One serine on a strand of the target served as a docking point through its backbone, which hydrogen-bonded to the main chain of the starting nanobody's CDR3 loop. Hydrophobic side chains and acidic groups made up much of the surrounding site. The target was a DUF1822 family protein from Cyanophyceae, possibly a single domain of it.

Target sequence: MILVVAFTPENDKEMNMLVEVRPTSGQIYLPPNLQLMALDEEGAVLMEAQTRSSNNFIQLQFSGFPGECFTVKVALGNISVSENFVI

Starting nanobody (VHH): QVQLVESGGGSVQAGGSLRLSCAASGKDLSNYAFGWFRQAPGKEREGVAALFGSGGSTYYADSVKGRFTVSLDNAKNTVYLQMNSLKPEDTALYYCAAAQPRLSKRWEVEDVDYWGQGTQVTVSA

A model of the two together, with the target as the first chain:
């Protein structure tokens, strides 16, 4: 699986974050029950998405100010990976 | 683009309950926070309650905390506002709204991307 995090300007003061999970090369679909979460600075879930049976990708999109922090968590069964970001 | 259609408004006596519904349709609905604003006559539109993502945090105005509950039915793409212990000061036109989620979790008029047409709630003393 490939995690993509993109930062683009939303306006003069805010950034838009797009967080996406894609299949690896040669695969069409993500496994079912893959969970993607964005967590705020307190560790609370801001947004989440979960794959069903035939997802080509899943994604989250949200805004924030430079200097704010978030965590991306990707989980499948008993395995999870987290990565921290600063805007 | 997103379309929002509210329903469930009406008249009720103080202490009563109502449940508002907002049917959402359009593209990329999962990319939005959904919630409610209200506007009483002669007053500015104010945020009431919002749900940030399907498993995310909520916002509630101090004046409605403990009385109102926002929820989402993902299968129906429908956002609900359960209003309990209604007071005459809750009388307003209630609007469903969709906005991009923010880390600050603010729920402000200037951030709203799409509005519903509104549903009237009237609470008599």

Every structure, and every verdict on whether a substitution helped, hurt or left binding alone, came from computation rather than experiment. Residues were numbered sequentially along each chain, without an antibody scheme.

That serine was the target's Ser63, and its partners were the binder's Pro101 and Leu103. The binder's Arg102 and Arg106 formed salt bridges with target Glu14, and its Lys105 with target Asp40. Each mutant was made from the parent, the best design so far, and replaced it only by ranking higher.

## Mutant 1: Asn31 and Leu103

Combining p.Asn31Arg in CDR1 with p.Leu103Ala in CDR3 put this mutant far behind in the prediction. It could not be placed reliably on the target. Asn31 had only grazed the surface, whereas Leu103 had nestled against the target's Asp40, Leu46, Phe62, Glu68 and Phe70. Lost leucine packing seemed the likelier cause, though neither substitution was tested alone.

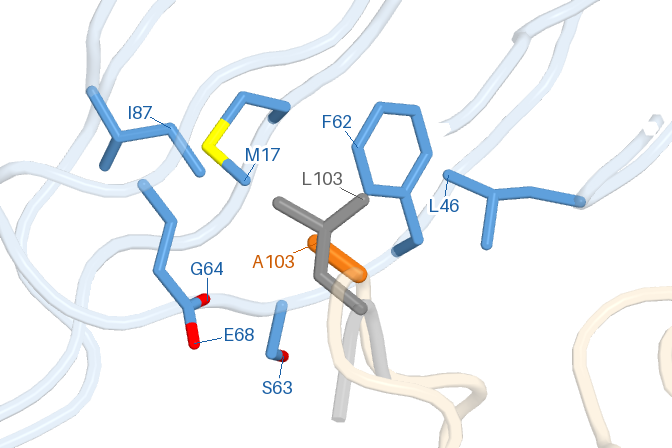
The p.Leu103Ala substitution, old side chain gray and new one orange, with target residues including Leu46, Phe62 and Glu68 in blue. The close-ups each come from a single predicted structure, whose polar contacts are dashed; the discussion ignores those that don't recur across predictions.

## Mutant 2: Gln100 and Pro101

With p.Gln100Arg and p.Pro101Ile in CDR3, the design ranked higher and became the parent. Gln100 had rested on the target's Gln61 and Phe62; the longer, positive arginine instead made a salt bridge with Glu10 and a hydrogen bond to Asn16. Ile101 kept proline's contacts with target Met47 and Ser63 and added Leu46. Elsewhere, binder Ser54 gained a hydrogen bond to the target's Glu48 backbone, and Arg106 lost its salt bridge. Either substitution could have driven the gain.

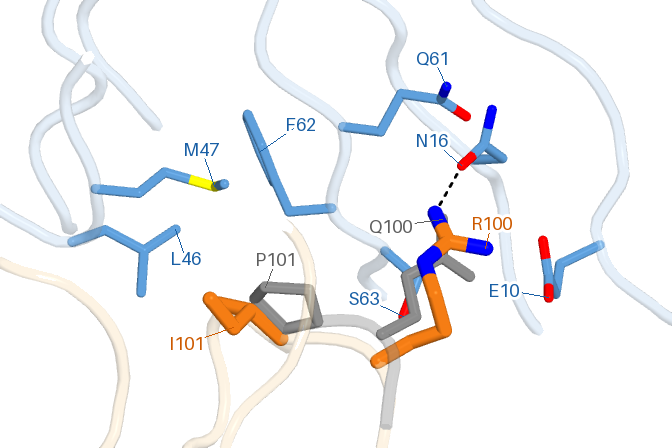
Substitutions p.Gln100Arg and p.Pro101Ile with target Glu10, Asn16, Leu46 and Met47.

## Mutant 3: Leu103

On its own, p.Leu103Gln ranked far lower, and no trustworthy model of the complex emerged. Glutamine resembles leucine in size but ends in a polar amide, probably a poor match for the target's Phe62 and Phe70 rings, against which the leucine had lain.

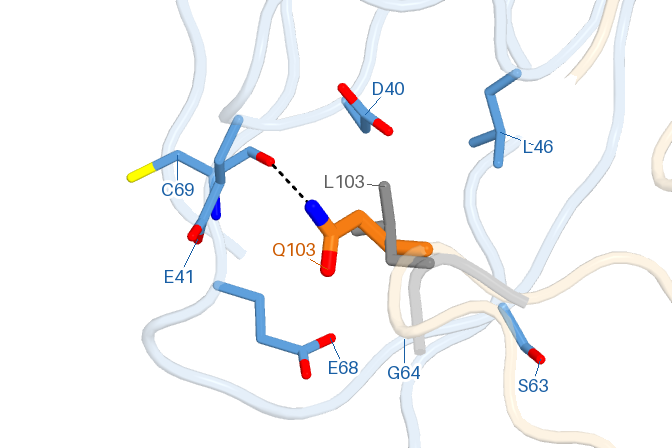
The p.Leu103Gln substitution near target Asp40, Leu46 and Glu68.

## Mutant 4: Ile101 and Arg102

The pair p.Ile101Ser and p.Arg102Leu came out far behind, with its position on the target unresolved. Serine removed the hydrophobic bulk that had covered target Leu46 and Met47, and leucine could not replace arginine's salt bridge with Glu14. Either loss, or both, might have been responsible.

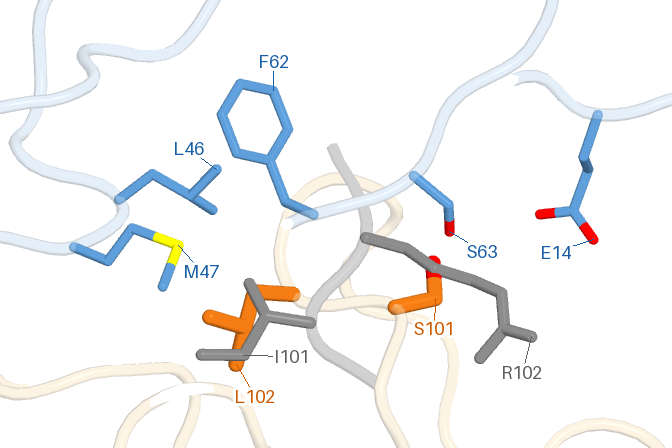
Substitutions p.Ile101Ser and p.Arg102Leu, overlaid on the parent's pose, with target Glu14, Leu46 and Met47.

## Mutant 5: Ile101

Shortening one side chain through p.Ile101Ala lowered the ranking. Alanine retained the backbone bond to target Ser63 and still touched Met47, but fell short of Leu46. Binder Ser104 and Arg106 settled against target Phe65, while binder Asp111 came close to the similarly negative target Glu14. Thinner packing and charge repulsion plausibly outweighed the new contacts.

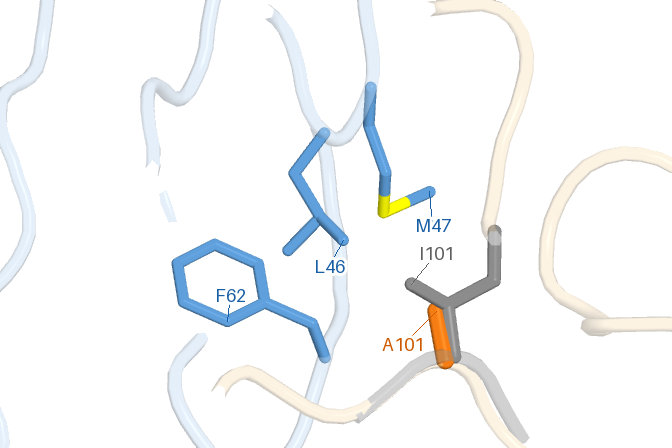
The p.Ile101Ala substitution beside target Leu46, Met47 and Phe62.

## Mutant 6: Ser54

In CDR2, p.Ser54Gly finished about level with the parent and was not kept. The serine's hydrogen bond to the target's Glu48 backbone disappeared, but glycine bonded main chain to main chain with target Leu46. The exchange was apparently an even one.

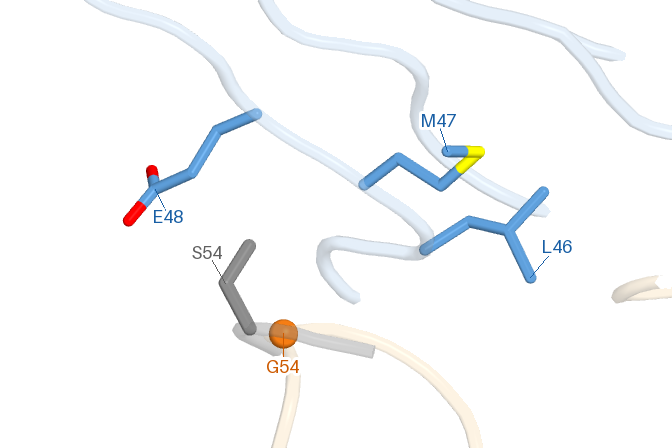
The p.Ser54Gly substitution alongside target Leu46, Met47 and Glu48.

## Mutant 7: Arg100 and Ile101

A mutant carrying p.Arg100Gln and p.Ile101Tyr fell behind in the prediction. Neutral glutamine preserved the hydrogen bond to target Asn16 but gave up the Glu10 salt bridge. Tyrosine lay against target Met47 and Phe62, leaving Leu46, and added backbone hydrogen bonding to Ser63. Binder Asp111 again approached target Glu14, so several explanations remained open.

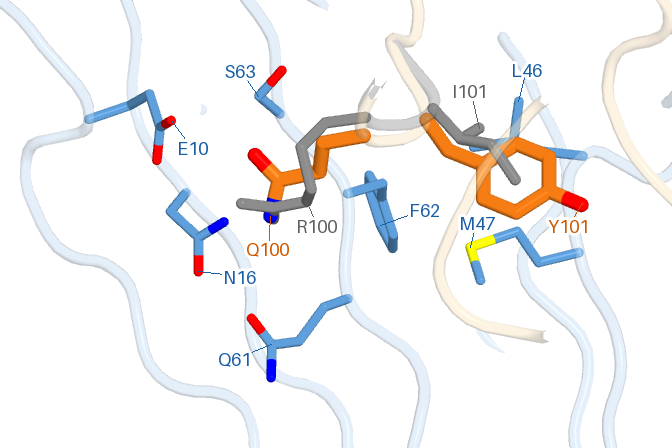
Substitutions p.Arg100Gln and p.Ile101Tyr with target Glu10, Asn16, Met47 and Phe62.

## Mutant 8: Leu103

Introducing p.Leu103Tyr sent the design far down the ranking, and the modelling found no convincing way to seat it. The space leucine had occupied among target Asp40, Phe62, Glu68 and Phe70 may have been too tight for a hydroxyl-bearing ring. Smaller, more polar and larger replacements had now all appeared in poorly ranked mutants.

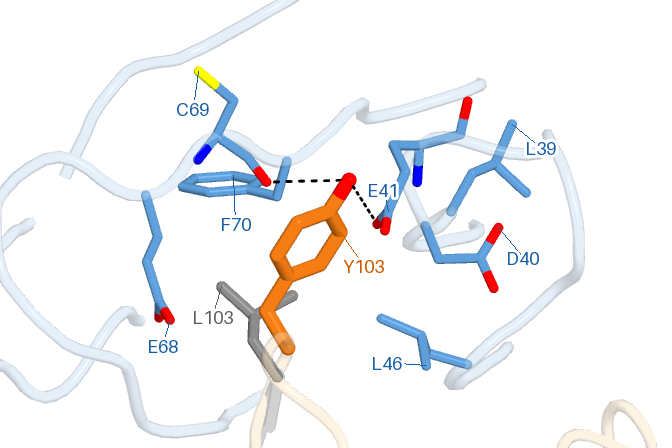
The p.Leu103Tyr substitution among target Asp40, Leu46, Glu68 and Phe70.

## Mutant 9: Gly53

The CDR2 substitution p.Gly53Leu ranked lower. Glycine had merely brushed target Leu46, and leucine did little more against Leu46 and Met47. Meanwhile the binder's neighboring Ser54 lost its bond to the target's Glu48 backbone, suggesting that the loop relied on glycine's small size or flexibility.

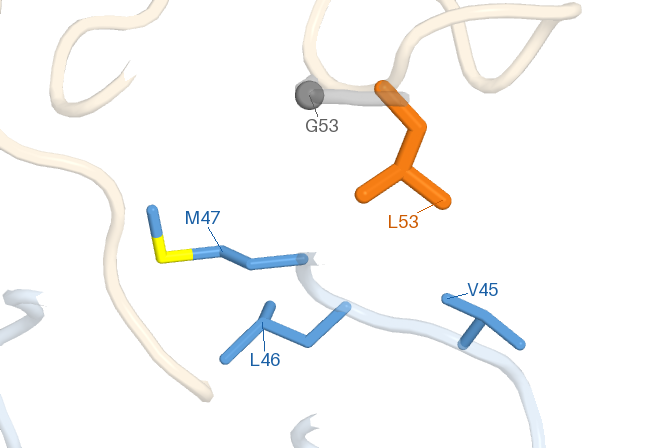
The p.Gly53Leu substitution next to target Val45, Leu46 and Met47.

## Mutant 10: Arg100

The prediction placed p.Arg100Leu behind the parent. Leucine leaned on target Phe62, abandoning arginine's polar links to Glu10 and Asn16. Extra packing appeared elsewhere, against target Leu46, Met47 and Phe65, but evidently did not compensate.

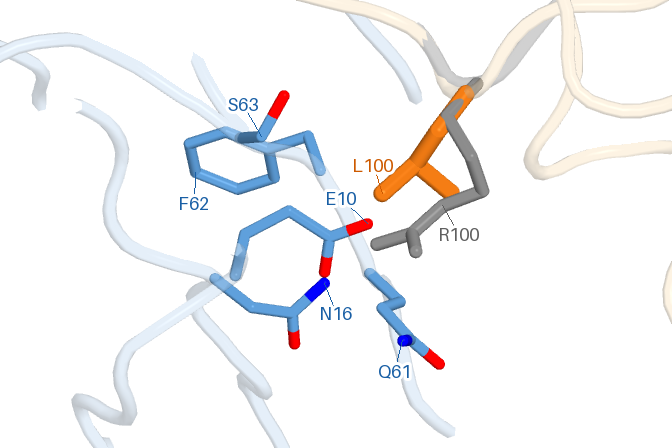
The p.Arg100Leu substitution with target Glu10, Asn16 and Phe62.

## Mutant 11: Arg100 and Arg106

Together, p.Arg100Leu and p.Arg106Tyr ranked below the parent. Leu100 again traded the polar contacts for packing, this time on target Gln61 and Phe62. Tyr106 sat against target Phe65, which the arginine had only skimmed, and binder Ser104 hydrogen-bonded to target Glu68. These additions did not rescue the Leu100 design.

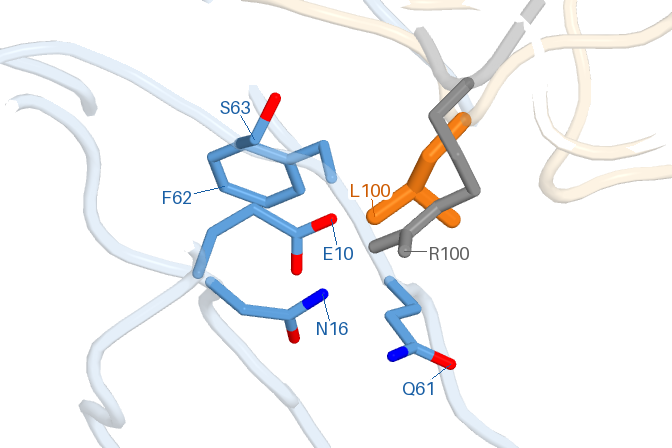
The p.Arg100Leu substitution near target Glu10, Asn16, Gln61 and Phe62.

## Mutant 12: Thr58 and Ile101

Pairing p.Thr58Ile in CDR2 with the reversion p.Ile101Pro left the mutant behind. Neither residue at position 58 held a lasting contact, and proline matched isoleucine's contacts with target Leu46, Met47 and Ser63. Binder Arg100 and Leu103 gained some packing, while Ser54 lost its bond to target Glu48. Contacts at the substituted positions did not explain the drop.

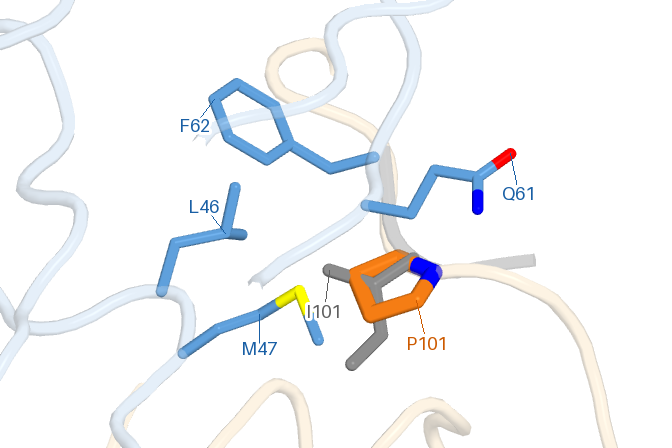
The p.Ile101Pro substitution beside target Leu46, Met47 and Phe62.

## Mutant 13: Arg100

With p.Arg100Thr the ranking was essentially unchanged, and the parent kept its arginine. Like leucine, threonine lay on target Phe62 and lost the links to Glu10 and Asn16, so those links were not indispensable. Here, however, binder Arg106 regained its salt bridge with target Glu14, a possible compensation that neither Leu100 mutant had.

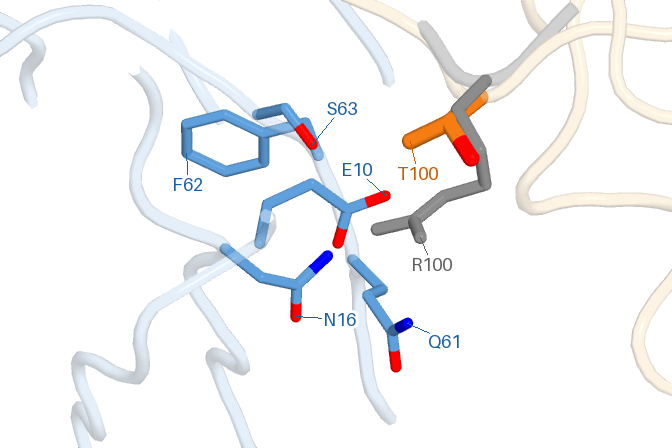
The p.Arg100Thr substitution with target Glu10, Asn16 and Phe62.

## Mutant 14: Ile101 and Lys105

The combination of p.Ile101Ala and p.Lys105Ser came out far behind, without a dependable bound arrangement. The alanine alone had cost less, which pointed to an added penalty from replacing Lys105. That lysine had paired with target Asp40, a charge that serine could not balance.

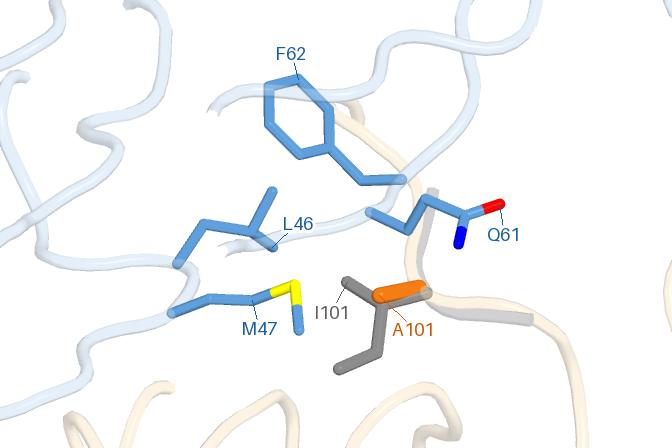
The p.Ile101Ala substitution near target Leu46, Met47, Gln61 and Phe62.

## Mutant 15: Phe52

The CDR2 substitution p.Phe52Arg came out ahead in the prediction and was carried forward. Phenylalanine had hardly reached target Leu46. Arginine packed against it and formed a salt bridge with Asp40, its hydrocarbon stem and charged tip apparently suiting a spot where hydrophobic and acidic residues met. Further along the loop, binder Ser57 hydrogen-bonded to the target's Val45 backbone, and Ser54 switched to a main-chain bond with target Glu48.

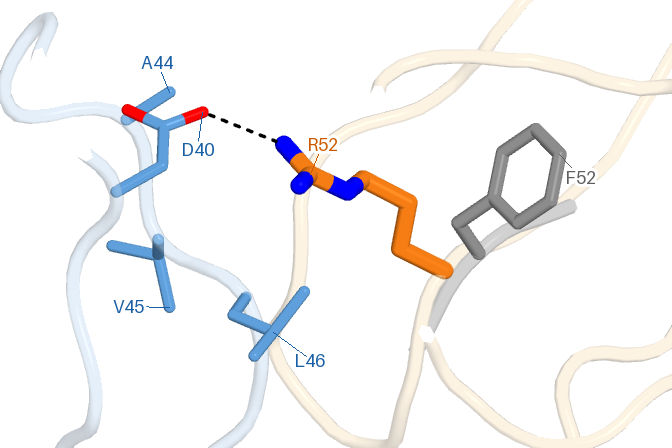
The p.Phe52Arg substitution with target Asp40, Ala44, Val45 and Leu46.

## Mutant 16: Arg52 and Gly55

Against this new parent, p.Arg52Gly with p.Gly55Leu ranked lower. Neither new residue kept a steady hold on the target. Arginine's salt bridge and packing vanished, as did the loop's hydrogen bonds to target Val45 and Glu48. This fitted a role for Arg52 in securing CDR2, although bulk at position 55 could also have disturbed the loop.

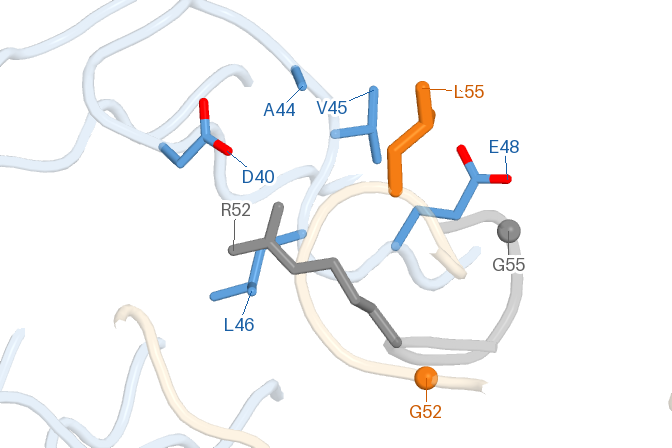
Substitutions p.Arg52Gly and p.Gly55Leu with target Asp40, Val45, Leu46 and Glu48.

## Mutant 17: Ile101 and Arg102

Making p.Ile101Pro alongside p.Arg102Lys raised the ranking, and both passed into the parent. Lysine maintained the salt bridge with target Glu14 and added a hydrogen bond to Ser63. Proline kept the contacts with target Met47 and the Ser63 backbone but dropped Leu46 and Phe62. CDR2 rearranged its hydrogen bonds, with binder Ser54 and Gly55 now engaging the target's Leu46 backbone, and binder Lys105 left target Asp40. Proline had also appeared in a lower-ranked mutant, so its value may have depended on context; lysine was never tested alone.

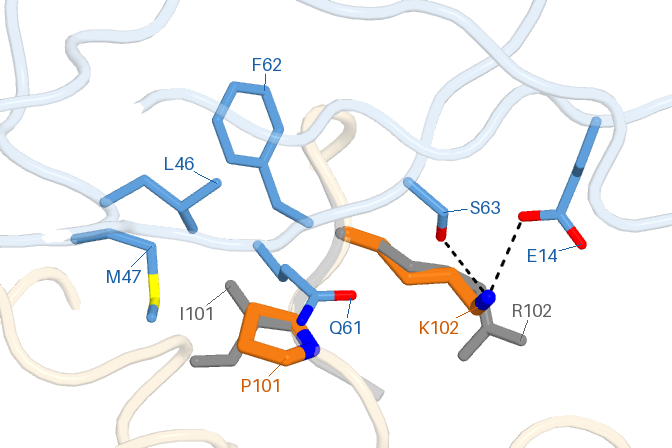
Substitutions p.Ile101Pro and p.Arg102Lys with target Glu14, Met47 and Ser63.

## Mutant 18: Gly53 and Gly56

Adding acidic side chains through p.Gly53Asp and p.Gly56Glu put the design far behind. Both glycines had made only glancing contact. Asp53 now pressed a charge against the target's hydrophobic Leu46 and Met47, while Glu56 found no stable partner. Binder Ser54 and Gly55 lost their hydrogen bonds to the target, and binder Asp111 drew near target Glu14. Reduced loop flexibility and extra negative charge at an acidic site were both plausible causes.

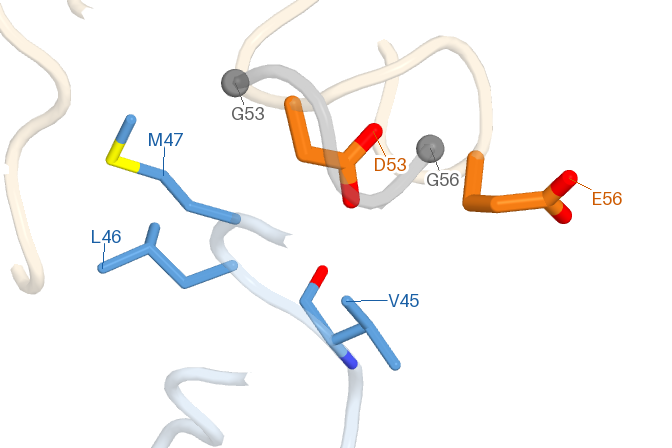
Substitutions p.Gly53Asp and p.Gly56Glu beside target Val45, Leu46 and Met47.

## Mutant 19: Leu103 and Ser104

The mutant with p.Leu103Asn and p.Ser104Gly ranked far lower. Asparagine kept the backbone bond to target Ser63, touched Phe62 and Ile87, and hydrogen-bonded to Glu68 and the Cys69 backbone, but lost leucine's packing on Asp40, Glu68 and Phe70. Position 104 stayed peripheral, while binder Arg52 and Ser54 lost contacts with target Leu46. New polar contacts seemed a poor substitute for leucine's fit, though the glycine may have contributed.

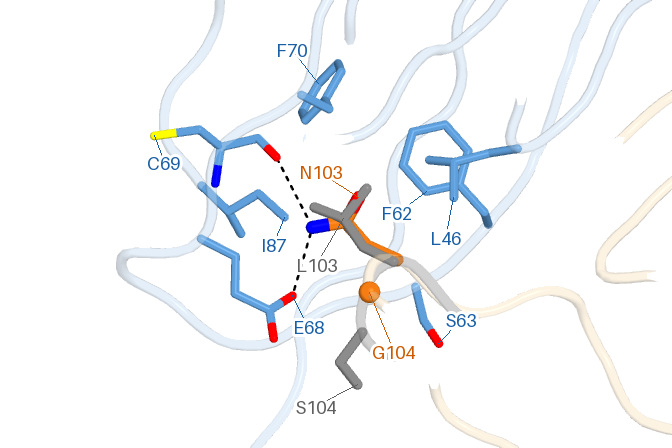
Substitutions p.Leu103Asn and p.Ser104Gly with target Phe62, Glu68, Cys69, Phe70 and Ile87.

## What the predictions favored

Mutant 17 was the best design overall, ranking far above the start with a confidently predicted interface. It carried p.Phe52Arg, p.Gln100Arg and p.Arg102Lys, position 101 having returned to proline.

Final sequence: QVQLVESGGGSVQAGGSLRLSCAASGKDLSNYAFGWFRQAPGKEREGVAALRGSGGSTYYADSVKGRFTVSLDNAKNTVYLQMNSLKPEDTALYYCAAARPKLSKRWEVEDVDYWGQGTQVTVSA

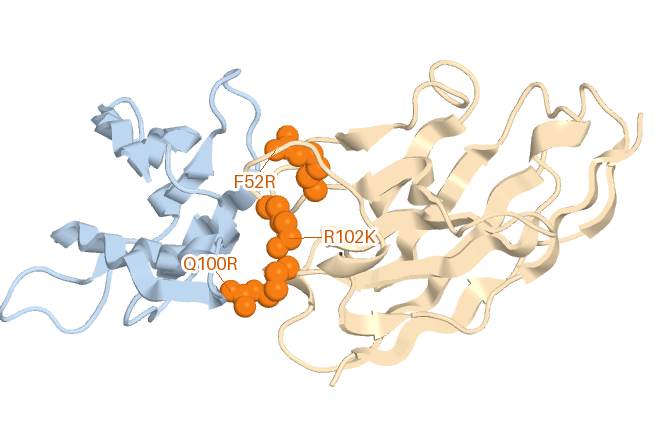
The whole final complex, target pale blue and binder pale orange, with side chains that differ from the start as orange spheres.

Above all, the predictions favored leucine at binder position 103, packed against target Asp40, Glu68 and Phe70, since every mutant that replaced it fell far behind. Position 101 suited proline or isoleucine over target Met47, and the backbones of both positions held on to target Ser63.

Around that core, they favored positive side chains facing the target's acids: Arg52 with Asp40, Arg100 with Glu10, Lys102 with Glu14, and Lys105 with Asp40 or, in the final model, Glu42. Position 100 allowed some latitude, with threonine doing about as well as arginine and leucine doing worse. In CDR2, small residues at positions 53 to 57 appeared to let the loop hydrogen-bond along the backbone of target Val45, Leu46 and Glu48.

The changes to avoid, by these predictions, were replacing Leu103, shrinking position 101 and putting bulk at Gly53. Mutants with paired substitutions also argued against acidic residues in CDR2 and against removing the positive charge at 52, 102 or 105.